Substitutions in a minibinder against a BlaI/MecI/CopY family regulator

The target, a BlaI/MecI/CopY family transcriptional regulator from Neglectibacter timonensis: MIEKRSVPPCSLFLLYGVRMIPLGLGNGGCAAGICRKHGCTKQALRPEGVISSVKRPYFKLTKSEMEIMDLLWKEKRPLCRSEIIALSPDRSWKAGSIHILLNSMLEKGAVQVAGFVQSTKNYARTFLPELTLEEYAVMQIQGTRGLDGCRLVGLTAALIGEIDDRETLERLEQAIQEKKQQLS

The starting design, a 72-residue minibinder: NPEEEERRELLDDLQGQKAVAKDFVPYMSPSVRREVRRQMELFDREKDLDRKREIIERIIALAKPVIDRVLQ

Predicted starting complex, target first:
């Protein structure tokens, strides 16, 4: 049974204490999290987003935090604590530690509260990643000290050398050509 | 120790419920906000898990009408 859900527009997010849209970020800008302003989801996925220019302090995820992030990236929907536990049968972390883990990830800026779901008695927070797997990978490559002296071409060439799939290389070539056209 | 782990899991659940209520403190009336904050301080000081659960139930009773209104 597939259950259809309507998603409220951004103007229905009334939780100033949780997440709000900084309206001065240009056309359709939204704070990451529970905001669903017109076009916000598209900007979070980067068609026009100010989000791609957001700089984040460096952080490193522990093994347990990485397991939770991998799940969130795989599931691509907001998950509450009970879902994270249930969807992690092979987890290395104990269920009684999840509050501590999620708090650490919130403090690092790895996850955000995406909204709330109601069980029979209580509300529970749901969580989404604040950054993509790709963004996290780039952050780890740059490190805390940055890649001073590391050239963008050299780094990109090294990453391309790790690619063993022709289709991926063709997609990269296409993206480069499109970017070059935009710069003309 | 299984008993210690069960206690830790229950405490973790109570902390999650407190965090939800805390997210809605800005939307509470001043009198409700003061009482919720007082109960949260009692929660932090209380060591007995059954008493902690009772405190959380009081916090949720105060917060739930506000949460329902805001999320509607």
């Amino acid at each position: 049974m597939i259950e259809k859900r309507s998603v409220p527009p951004c103007s229905l997010f009334l939780l100033y204490g949780v997440r709000m849209i900084p309206l001065g970020l240009g056309n359709g800008g939204c704070a990451a999290g529970i905001c669903r302003k017109h076009g916000c989801t598209k900007q979070a996925l980067r068609p026009e987003g100010v989000i791609s220019s957001v700089k984040r302090p460096y952080f490193k995820l522990t093994k347990s935090e990485m397991e939770i992030m991998d799940l969130l990236w795989k599931e691509k929907r907001p998950l509450c604590r009970s879902e994270i536990i249930a969807l992690s049968p092979d987890r290395s972390w104990k269920a009684g530690s999840i509050h501590i883990l999620l708090n650490s990830m919130l403090e690092k800026g790895a996850v955000q509260v995406a909204g709330f779901v109601q069980s029979t008695k209580n509300y529970a927070r749901t969580f989404l990643p604040e950054l993509t797997l790709e963004e996290y990978a780039v952050m780890q490559i740059q490190g805390t000290r940055g890649l001073d002296g590391c050239r963008l071409v050299g780094l990109t060439a090294a990453l391309i050398g790790e690619i063993d799939d022709r289709e991926t290389l063709e997609r990269l070539e296409q993206a480069i050509q499109e970017k070059k056209q935009q710069l003309s | 120790n299984p008993e210690e782990e069960e206690r830790r899991e229950l405490l973790d659940d109570l902390q999650g419920q407190k965090a939800v209520a805390k997210d809605f403190v800005p939307y509470m009336s001043p009198s409700v906000r003061r009482e919720v904050r007082r109960q949260m301080e009692l929660f932090d000081r209380e060591k007995d898990l059954d008493r902690k659960r009772e405190i959380i139930e009081r916090i949720i009773a105060l917060a739930k009408p506000v949460i329902d209104r805001v999320l509607q």

Binder helix 1 lies along a helical patch of the target (R81, A95, G96, H99) and reaches strand residues F116, Y123 and R125. Binder helix 3 also meets F116 and Y123. Every structure and outcome here is computed, and none is measured in a lab. Each variant is built on the incumbent, the best design so far.

1. E9M and L71F replace a glutamate resting on target A95 and a leucine against target F116 and Y123. Relative to the incumbent, predicted binding deteriorates sharply. No reliable pose emerges, so contacts cannot tell us which substitution is responsible.

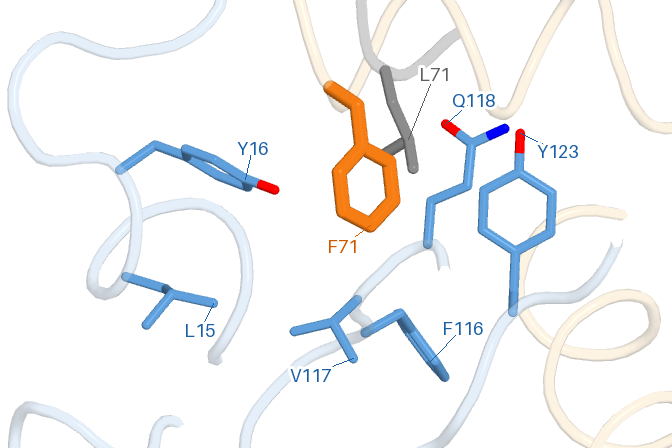
L71F near target F116 and Y123, with the old side chain gray, the new one orange and target residues blue. These views use one predicted model apiece and draw its polar contacts as dashes; the text counts only contacts that most of the models share.

2. E5S shortens a residue that grazes target K94, A95 and G96, while Y27M replaces a ring lying against target Y16. This variant is predicted to bind far worse. Its placement is uncertain; lost aromatic packing is one possible cause, but neither substitution is tested alone.

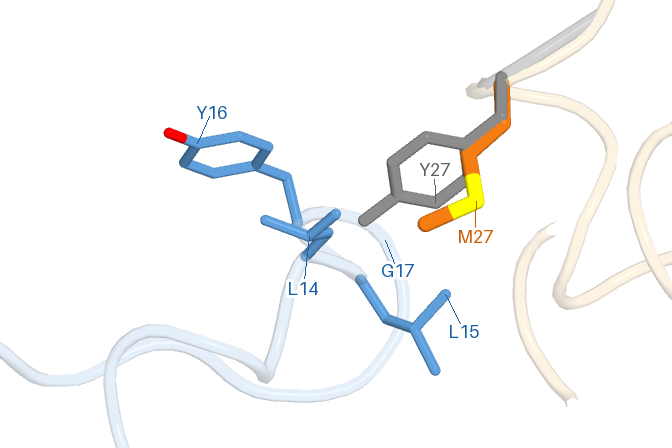
Y27M, overlaid on the incumbent's pose, near target L15 and Y16.

3. A19M enlarges an alanine whose backbone hydrogen-bonds to target R125. D23N neutralizes an aspartate that touches target F116 and forms a salt bridge with R125. The short version: much weaker predicted binding, with no convincing pose. Crowding at position 19 or the missing charge at 23 could account for it.

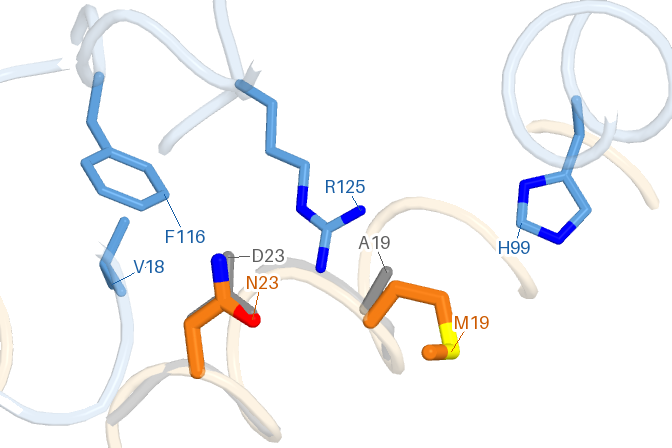
D23N and A19M, overlaid on the incumbent's pose, near target H99, F116 and R125.

4. Q15E and A19D add acids where the binder packs on target H99 and hydrogen-bonds through its backbone to target R125. Predicted binding improves greatly, and both substitutions are carried forward. The pose shifts: E15 still lies against H99, while D19 hydrogen-bonds to target H99 and N103 and forms a salt bridge with R125. A short carboxylate plausibly suits this cluster of donors, though the gain belongs to the pair.

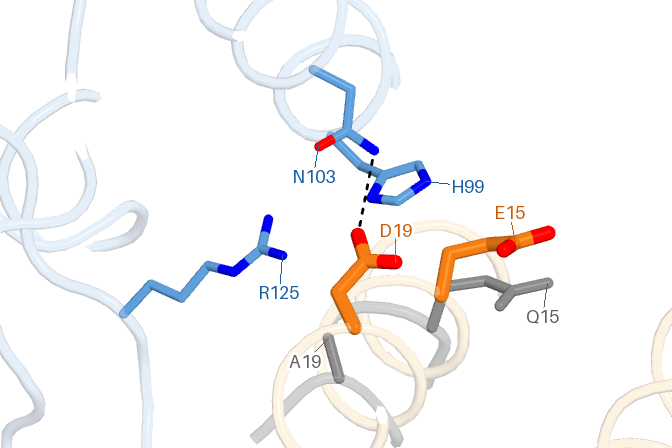
A19D and Q15E with target H99, N103 and R125.

5. D13E lengthens an acid salt-bridged to target R81, and K64N replaces a lysine that only brushes target K121. The variant is predicted to bind better and becomes the incumbent. In a shifted pose, E13 hardly reaches R81, but N64 hydrogen-bonds to the K121 backbone and packs on target Y123. Trading a positive charge near K121 for a hydrogen-bonding amide may outweigh the lost salt bridge.

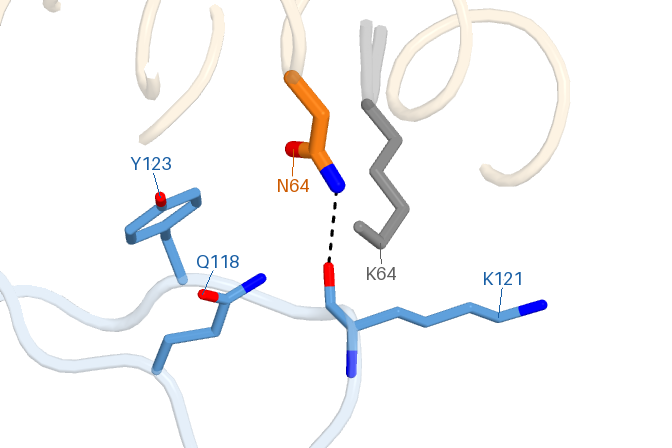
K64N with target Q118, K121 and Y123.

6. G16A adds a methyl group where the binder makes only faint contact with target H99. In short, better binding is expected, and A16 is kept. The alanine packs on H99, and the pose moves again. Binder E13 settles against target R81, while E15 loses its packing on H99 and D19 its packing and salt bridge with target R125. The methyl may fill a small gap, and alanine also favors a helix more than glycine does.

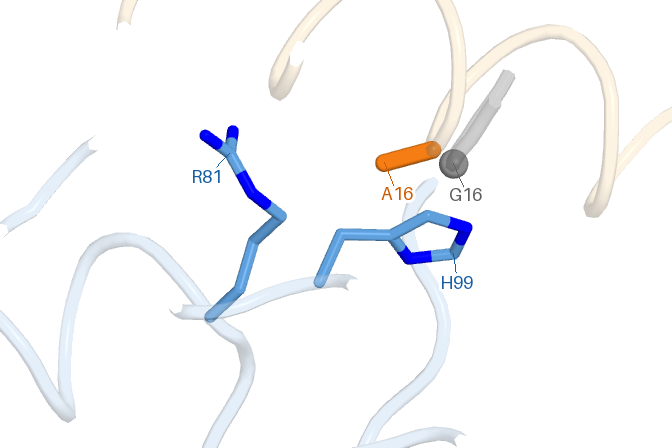
G16A with target R81 and H99.

7. D68V replaces an aspartate that both hydrogen-bonds to and packs on target Y123. Predicted binding persists about unchanged, so the incumbent stays. Valine retains only the packing, which suggests that the hydrogen bond contributes little.

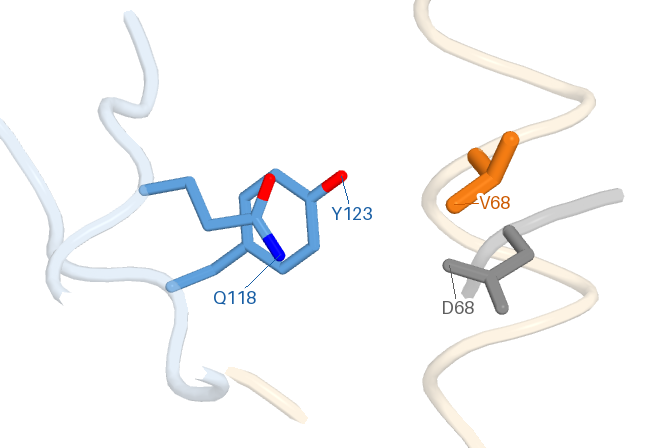
D68V with target Q118 and Y123.

8. E15N alters a residue now at the fringe of target H99, and L71W enlarges the leucine on target F116 and Y123. The variant is expected to bind about equally well and is not kept. N15 makes a backbone hydrogen bond with H99. W71 leaves Y123, packs on target G115 and F116, and hydrogen-bonds to the F116 backbone, while binder Q72 gains a hydrogen bond to Y123. Position 71 apparently has room for a large ring, so bulk alone is a poor explanation for variant 1.

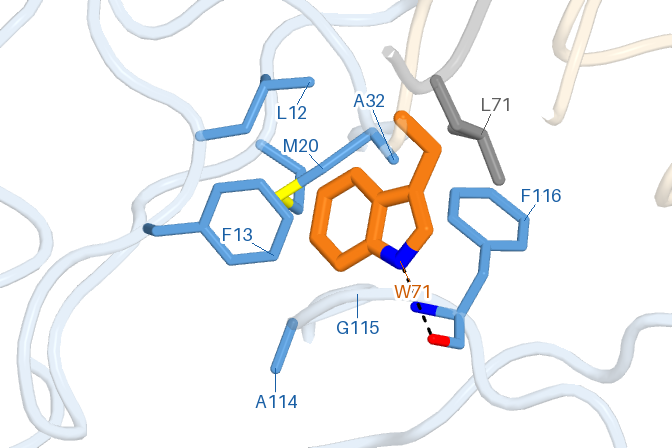
L71W with target A114, G115 and F116.

9. E13D shortens the acid lying against target R81, and L71M replaces the leucine on target F116 and Y123. The computed result is no real change in binding, and the incumbent stands. D13 recovers its salt bridge, while M71 holds F116 but loses Y123. Binder Q17 gains a hydrogen bond to target N122, and binder D23 touches target L25. These gains and losses may cancel, or each may be minor.

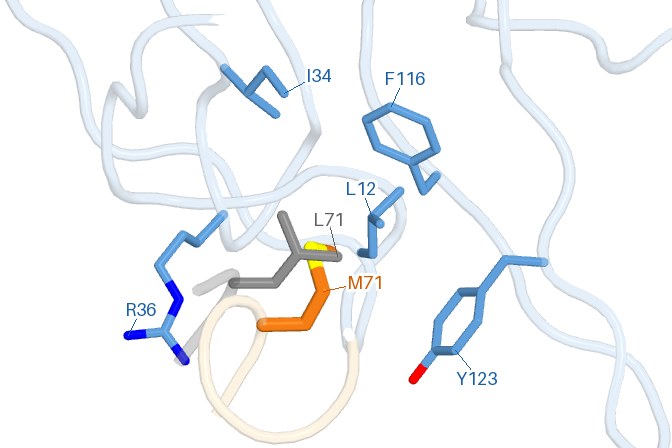
L71M with target I34, F116 and Y123.

10. E9N replaces the glutamate that packs on target A95 and G96. Predicted binding holds about steady, and E9 remains. The asparagine exchanges that packing for a hydrogen bond to the G96 backbone, so charge seems dispensable here.

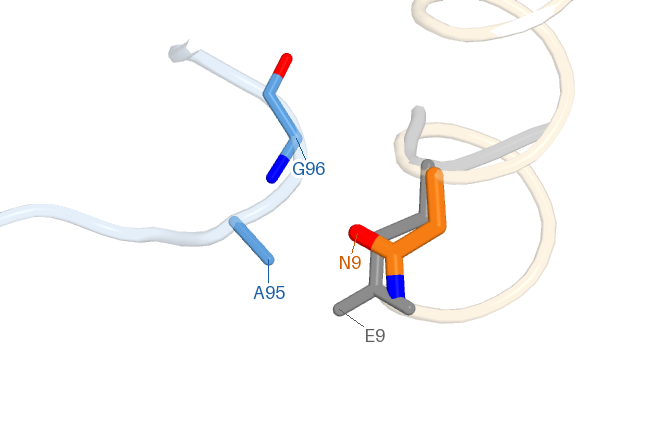
E9N with target A95 and G96.

11. D19R reverses the charge of the residue hydrogen-bonded to target H99 and N103, and V70F enlarges a valine resting on target I21. This variant is expected to bind far worse, and no dependable pose is found. A long cation near target R125 could both repel and crowd, and crowding would also fit A19M. However, V70F may contribute.

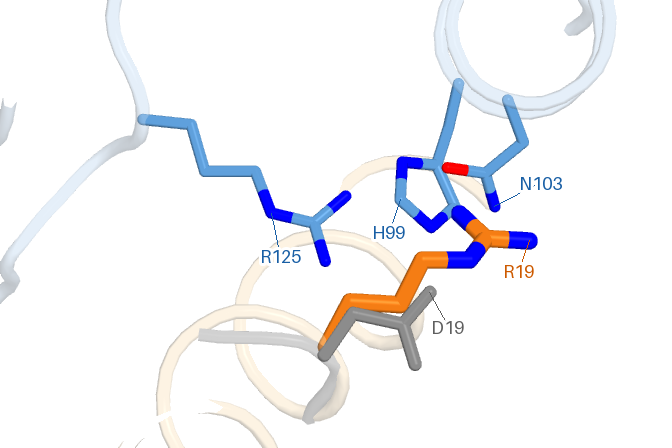
D19R, overlaid on the incumbent's pose, near target H99, N103 and R125.

12. E15Y puts a ring in place of the glutamate skimming target H99. The short version: about the same predicted binding, and the same incumbent. Y15 packs on H99, but binder A16 and D19 lose their packing there, while D19 regains its packing and salt bridge with target R125. The ring seems to redistribute contacts without net benefit.

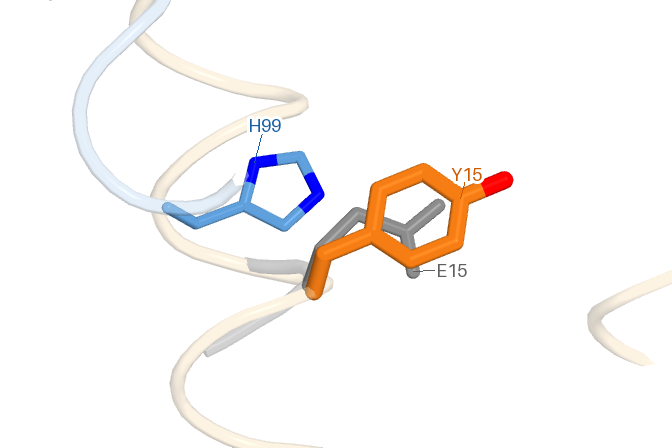
E15Y with target H99.

13. F24D replaces a phenylalanine packed against target I34 and F116, and R69K alters a residue with no lasting target contact. Predicted binding deteriorates severely, leaving no trustworthy pose. F24D is the likelier cause, since it puts a charge against a nonpolar surface, although it is not isolated.

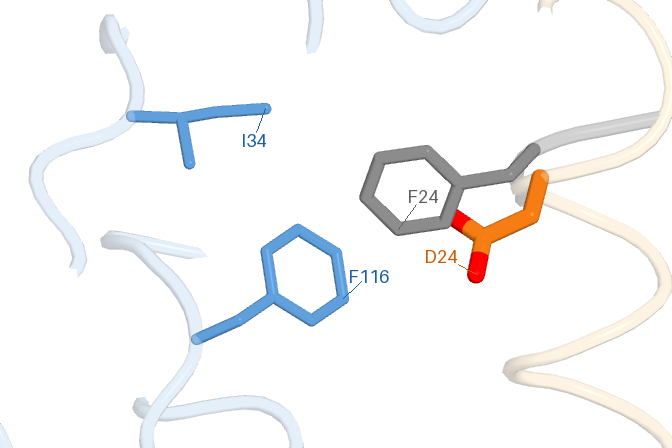
F24D, overlaid on the incumbent's pose, near target I34 and F116.

14. D23N removes the charge paired with target R125, and L71K replaces the leucine on target F116 and Y123. The variant is predicted to bind much worse, and its position on the target is unresolved. D23N also appears in variant 3, which casts suspicion on the lost salt bridge, but a lysine may equally be unwelcome on this aromatic patch.

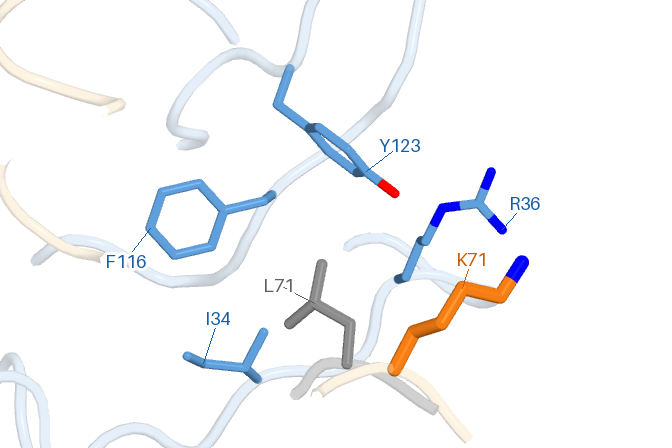
L71K, overlaid on the incumbent's pose, near target F116 and Y123.

15. R8K changes a residue that scarcely meets target G96, and D68E lengthens the acid that packs on and hydrogen-bonds to target Y123. In brief, modelled binding is about unchanged, and neither is adopted. K8 stays peripheral, and E68 keeps only the packing, again suggesting that the hydrogen bond is optional.

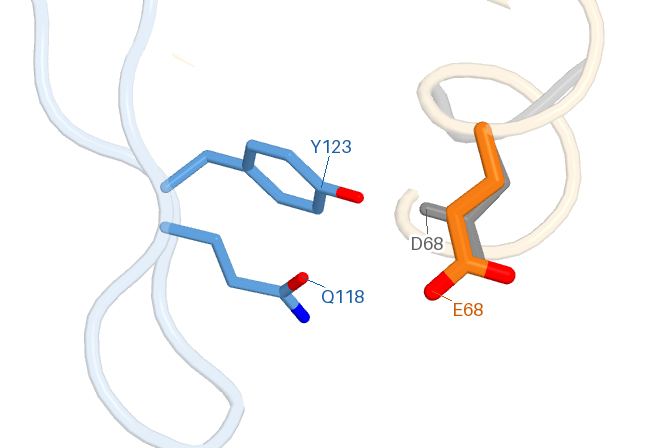
D68E with target Q118 and Y123.

The best design overall is variant 6, which carries D13E, Q15E, G16A, A19D and K64N. Its interface is modelled with confidence, and its predicted binding is far better than that of the start.

Its sequence: NPEEEERRELLDELEAQKDVAKDFVPYMSPSVRREVRRQMELFDREKDLDRKREIIERIIALANPVIDRVLQ

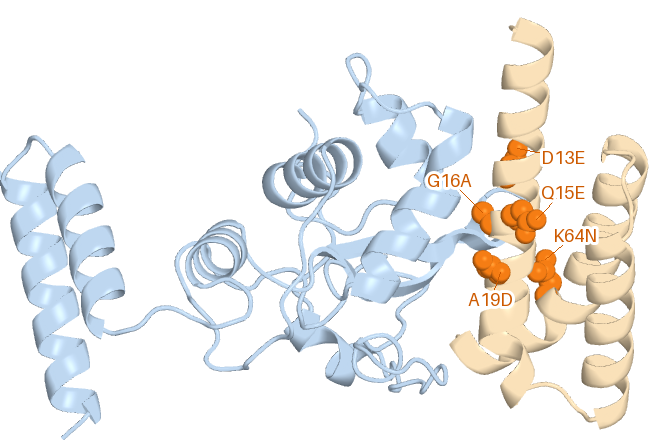
The final complex, with the target pale blue, the binder pale orange and side chains that differ from the start as orange spheres.

Around target H99, the predictions favor alanine over glycine at binder position 16 and a short acid at 19 that also reaches target N103. The best design keeps D12 paired with target R81 and D23 with target R125, though D12 is never varied.

On the strands, the predictions favor nonpolar cover for target F116 and Y123, supplied by binder V20, F24, I67 and L71, of which V20 and I67 are untested. Position 71 also accepts tryptophan or methionine in the pairs tried. A neutral amide at 64 appears to suit the target K121 backbone, while positions 8, 9, 13, 15 and 68 tolerate some variation.

The changes to avoid, all inferred from paired substitutions, are a long or positive side chain at 19, loss of the acid at 23, charge at 24 or 71, and possibly loss of the ring at 27 or added bulk at 70.